# Nanobody mutations at the surface of a DUF1822 protein

This site on a DUF1822 family protein from Cyanophyceae mixes leucines and phenylalanines with lysines, arginines and glutamates. A binder must cover nonpolar surface while leaving nearby charges either paired or in water. All structures and binding effects described here are computed, not measured.

Target sequence: MKLIFSVRTDPQPSEPTVKRAKLFDVEFQLGRQPAVLLMAITPETEQKVGVLVQLHPANGETYLPTNFQLSLLTETGEILQTVQSRSQDNYIQLKRFRGLVGERFNLQLRLGSTSIKESFTI

Starting nanobody: QVQLQESGGGLVQAGGSLRLSCTYSGQILGVSAQGWFRQAPGKERETVATIDTFDGSTQYADAVKGRFTISRDNAKDTVYLEMNSLKPEDTAVYYCASIIDLDGGEYKANWGQGTQVTVSS

Numbering is sequential along each chain and follows no antibody scheme. Residues belong to the nanobody unless assigned to the target. Each variant is made from, and compared with, the best design so far, called the working design.

## CDR1 and CDR3 around target Leu80

The first variant changes Ile28 to Leu and Leu102 to Arg. Ile28, in CDR1, rests against target Lys48, Arg98, Gly99 and Leu100, while Leu102, in CDR3, grazes target Ile79 and Leu80. Predicted binding is weaker. No reliable pose emerges, so contacts cannot explain the loss.

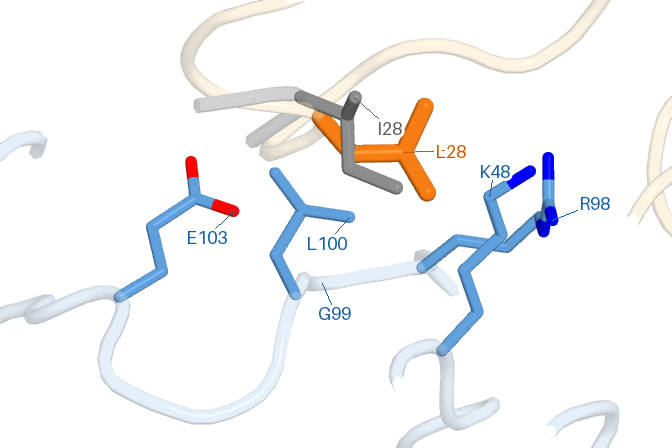
Ile28 (gray) to Leu (orange), with target Lys48, Arg98, Leu100 and Glu103 in blue. Dashes in these pictures mark polar contacts in a single prediction; some don't hold up in repeat predictions, and the text doesn't count them.

Ile28 to Leu is next paired with Leu29 to Val. Leu29 lies against target Thr74, Leu80, Phe97 and Phe105. Predicted binding is essentially unchanged, and the starting design stays. Leu28 reproduces the isoleucine's contacts, which points to Arg102 as the earlier liability. Val29 loses several contacts but retains target Phe97 and a backbone hydrogen bond to target Glu103, which apparently suffices.

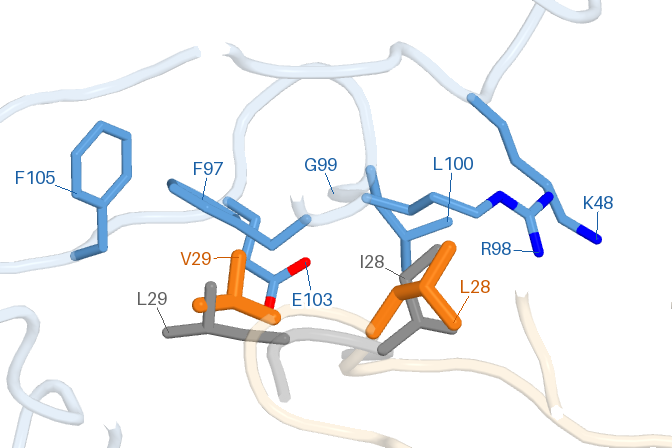
Leu29 to Val and Ile28 to Leu, with target Lys48, Phe97, Glu103 and Phe105.

In CDR3, Asp101 to Ile accompanies Ala109 to Tyr. Asp101 only brushes target Leu80, and Ala109 has no stable partner. The modelled interface improves, and both mutations enter the working design. Neither residue gains contacts, while Tyr24 loses a hydrogen bond to target Lys48 and Leu29 leaves target Thr74. Contacts thus leave the gain unexplained, although removing a charge near a leucine may help.

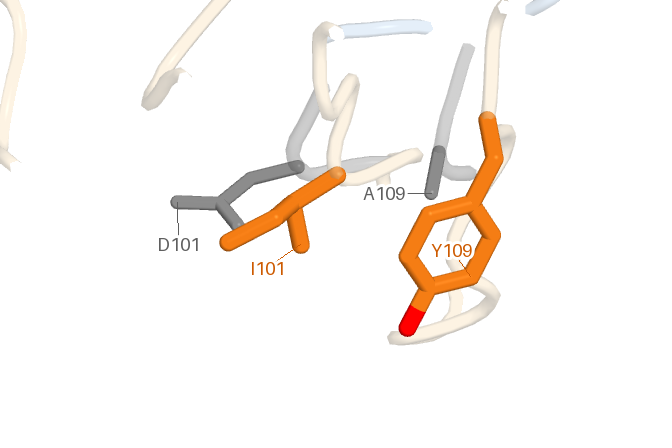
Asp101 to Ile and Ala109 to Tyr, with no target residue near enough to draw.

Another variant changes Thr53 to Leu and Ile100 to Thr. The backbone of Thr53, in CDR2, hydrogen-bonds to target Arg98, and Ile100 lightly contacts target Leu80. It underperforms in silico. Leu53 makes no lasting contact, and Thr100 still skims the leucine. Either the lost bond or the added polarity could be responsible.

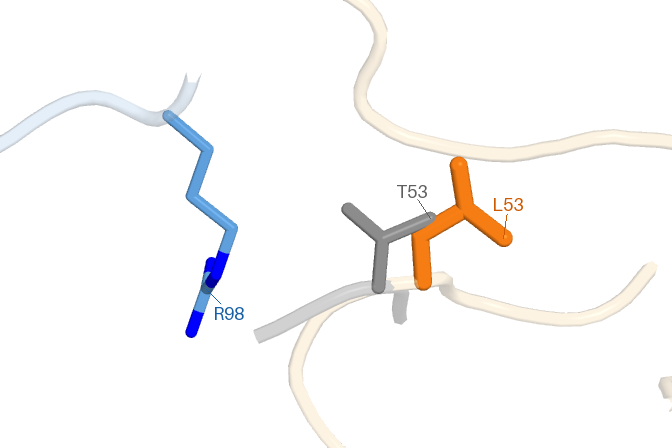
Thr53 to Leu, with target Arg98.

Ile100 to Thr is then combined with Leu102 to Ile. Both original residues graze target Leu80, and Leu102 also brushes target Glu78 and Ile79. The modelled interface deteriorates sharply, leaving no dependable pose. Thr100 is common to this loss and the previous one, suggesting a nonpolar preference there, though it is never tested alone.

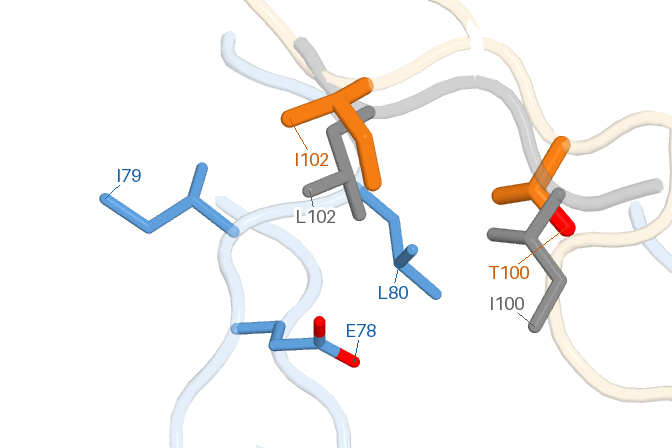
Leu102 to Ile and Ile100 to Thr, with target Glu78, Ile79 and Leu80.

The next mutations are Leu29 to Ala and Leu102 to Tyr. Leu29 contacts target Leu80, Phe97, Glu103 and Phe105, whereas Leu102 is peripheral. This variant is predicted to bind far worse and cannot be placed with confidence. Alanine probably covers too little of the hydrophobic patch, but the bulky tyrosine may contribute.

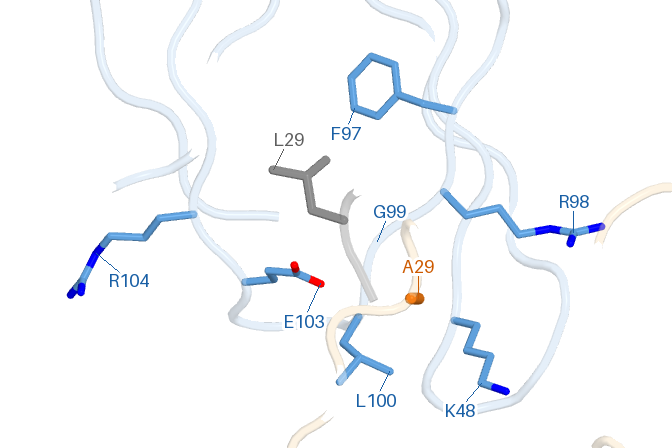
Leu29 to Ala, overlaid on the earlier design's pose, with target Phe97, Arg98 and Glu103.

Leu29 to Phe comes with Gly30 to Ser, altering the same patch contact and a glycine that just reaches target Leu80. Predicted binding is much weaker. The pose is uncertain, but added bulk at either position may crowd the loop against the target.

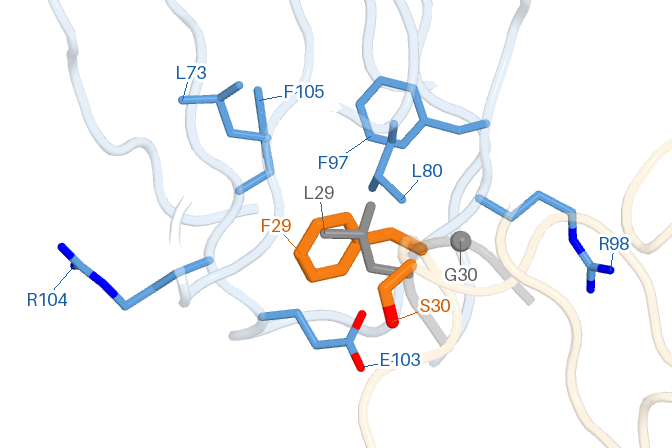
Leu29 to Phe and Gly30 to Ser, with target Leu80, Phe97 and Phe105.

## Backbone contacts and loop glycines

One variant changes Thr53 to Ser and Asp103 to Glu. Thr53 bonds through its backbone to target Arg98, while Asp103 touches target Ile79 and Gln81 and pairs with the backbone of the former. The combination is predicted to weaken binding. Glu103 keeps that pairing and bonds to target Thr82, and Gln27 and Leu102 gain contacts. Losing the bond to target Arg98 and the packing on target Gln81 may outweigh these additions.

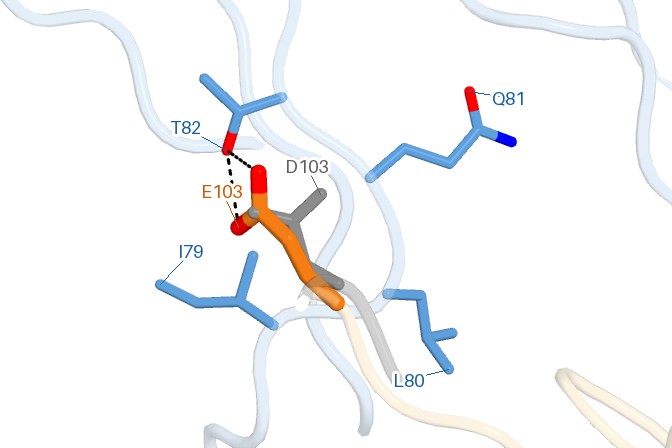
Asp103 to Glu, with target Ile79, Gln81 and Thr82.

Gly26 to Asn and Gly30 to Val replace CDR1 glycines that skim target Leu100 and Leu80, respectively. The variant underperforms badly in silico, with no trustworthy pose. Glycine permits close approach and unusual backbone angles, and the loop plausibly needs this at one or both positions.

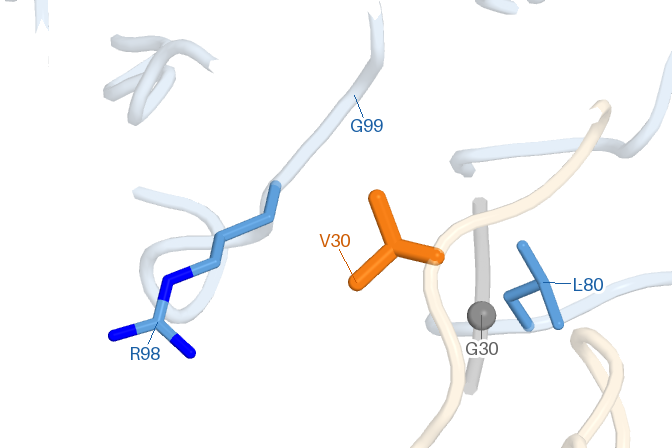
Gly30 to Val, overlaid on the earlier design's pose, with target Leu80, Arg98 and Gly99.

Thr53 to Gln and Asp103 to Asn revisit the residues bonded to target Arg98 and Ile79. The variant is predicted to bind worse. Both new residues preserve the old contacts, so the cause is unclear. The working design still carries only the Ile101 and Tyr109 mutations.

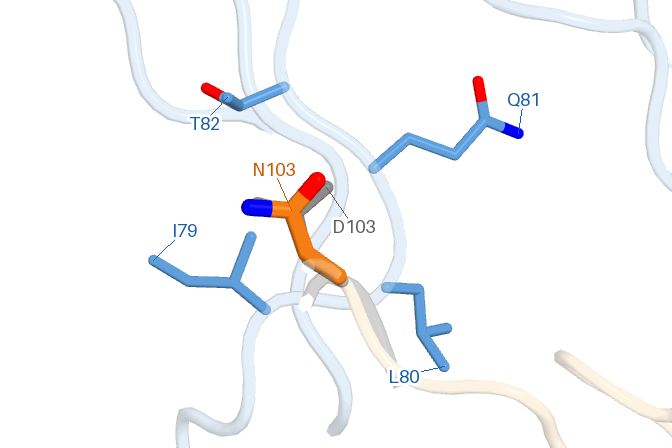
Asp103 to Asn, with target Ile79, Gln81 and Thr82.

## CDR2 and the middle of CDR3

Thr53 to Leu is now joined with Leu102 to Ile. Thr53 holds its backbone bond to target Arg98, and Leu102 sits loosely by target Glu78, Ile79 and Leu80. The pair outperforms the working design in silico and is carried forward.

The pose shifts. Leu53 leans on target Arg98, while Ile102 contacts target Leu80 and pairs with the backbone of target Thr82. Gly30 and Val31 gain main-chain hydrogen bonds with target Arg98, as Ile28 and Asp103 release target Glu103 and Ile79, respectively. The new backbone pairing probably underlies the gain. Each mutation fared poorly alongside Thr100, which further implicates that threonine, but neither can be credited alone.

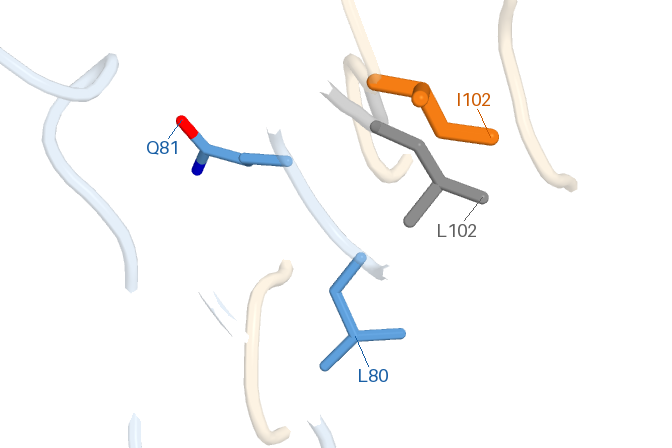
Leu102 to Ile, with the old binder overlaid on the new pose beside target Leu80 and Gln81.

Asp103 to Asn and Gly104 to Leu follow. In this pose, Asp103 grazes target Val7 and Thr82, and Gly104 grazes target Phe5 and Val7. Predicted binding is stronger, and both mutations are kept. Asn103 settles against target Thr82, Leu104 against target Val7, and Ile99 against target Phe5. Better coverage of the target's nonpolar N-terminal segment is a likely reason. Asn103 also has different neighbors than in its earlier variant.

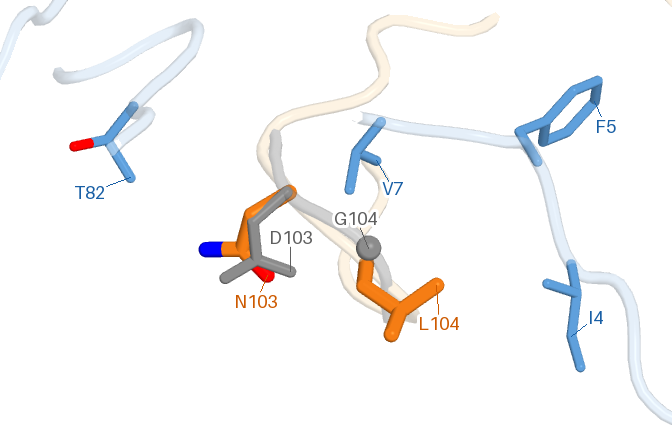
Gly104 to Leu and Asp103 to Asn, with target Phe5, Val7 and Thr82.

## CDR1 and CDR2 along target Lys95 to Phe105

Ile28 to Tyr and Leu29 to Tyr alter adjacent aliphatic residues. Ile28 contacts target Lys48 and Arg98 through Leu100, and Leu29 contacts target Leu80, Phe97 and Phe105. The modelled interface deteriorates greatly. Tyr28 loses target Gly99 and Leu100, while Tyr29 leaves target Phe97 and bonds to the backbone of target Leu73 and Asn106. Gly30's backbone bond and the salt bridge from Lys108 to target Glu78 disappear, suggesting that the rings unseat the binder.

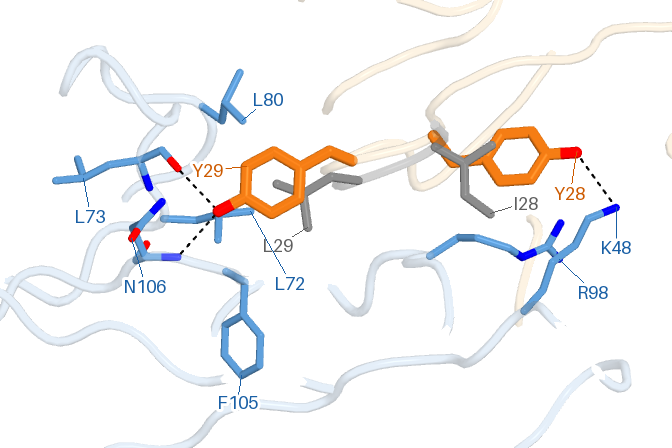
Leu29 to Tyr and Ile28 to Tyr, with target Lys48, Leu73, Arg98 and Phe105.

Ser32 to Arg is tested with Asp52 to Thr. Ser32 touches target Lys95 and bonds to the backbone of target Arg96, while Asp52 forms a salt bridge with that lysine. Predicted binding is far weaker, and no pose is well defined. Removing an acid while adding a positive charge near lysine is probably unfavorable.

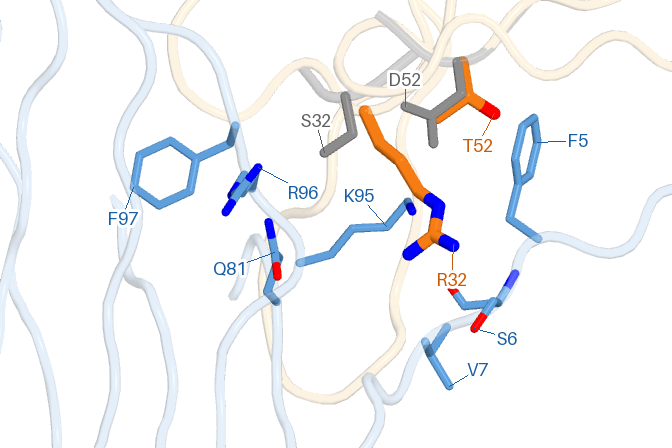
Ser32 to Arg and Asp52 to Thr, overlaid on the earlier design's pose, with target Phe5, Lys95 and Arg96.

The same partners of target Lys95 are changed again, Ser32 to Glu and Asp52 to Gln. This variant is predicted to bind much worse, again without a reliable pose. An acid at position 32 does not rescue the pair, so serine's small size, aspartate's placement, or both seem to matter.

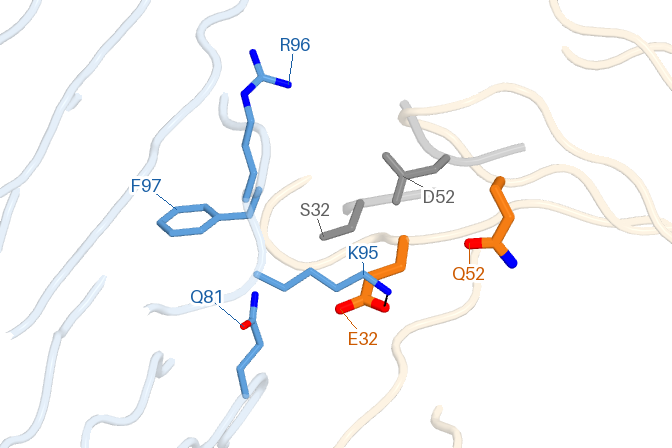
Ser32 to Glu and Asp52 to Gln, with target Gln81, Lys95 and Arg96.

Gln27 to Phe is combined with Val31 to Glu. Gln27 rests on target Glu103, and Val31 pairs with the backbone of target Arg98. The variant performs about equally in silico and is not adopted. Phe27 adds contact with target Leu100, and Glu31 keeps the pairing while adding a salt bridge to target Arg98. The cost of shedding water may offset that bridge.

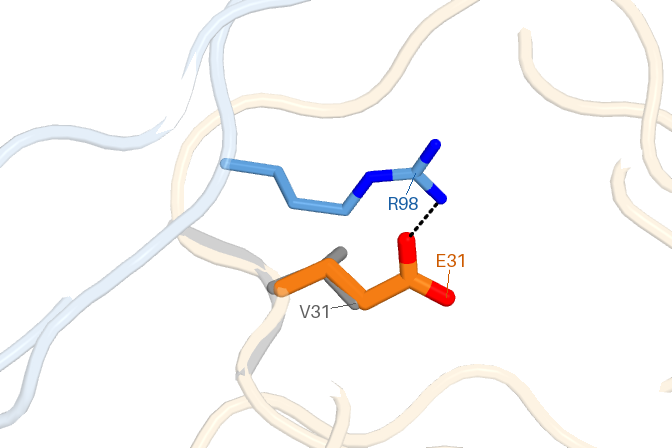
Val31 to Glu, with target Arg98.

## The whole interface

The best design carries Thr53 to Leu, Asp101 to Ile, Leu102 to Ile, Asp103 to Asn, Gly104 to Leu and Ala109 to Tyr. It is predicted to bind far better than the start, with a confidently modelled interface.

Final sequence: QVQLQESGGGLVQAGGSLRLSCTYSGQILGVSAQGWFRQAPGKERETVATIDLFDGSTQYADAVKGRFTISRDNAKDTVYLEMNSLKPEDTAVYYCASIIIINLGEYKYNWGQGTQVTVSS

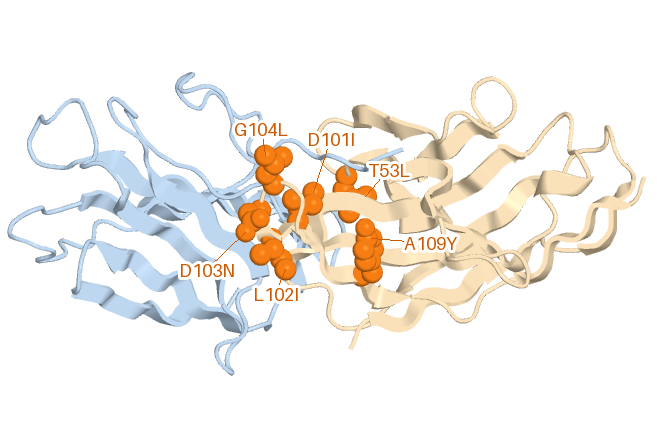
The final complex, with the target pale blue, the binder pale orange and mutated side chains as orange spheres.

The predictions favor backbone pairing of positions 30 and 31 with target Arg98, and of position 102 with target Thr82, surrounded by aliphatic packing. Medium-sized nonpolar side chains suit positions 28 and 29. Ile100 and Ile102 cover target Leu80, Ile101 and Leu104 reach target Phe5 and Val7, and Leu53 and Phe54 lie against target Arg98. Near the target's basic residues, the models favor a small Ser32, with Asp52 facing target Lys95 and Asp77 facing target Lys48 and Arg98.

Because the mutations come in pairs, individual preferences remain inferences. With that caution, the predictions argue against alanine or aromatic rings at 29, replacing the CDR1 glycines, threonine at 100, arginine at 102, and enlarging Ser32 while removing Asp52.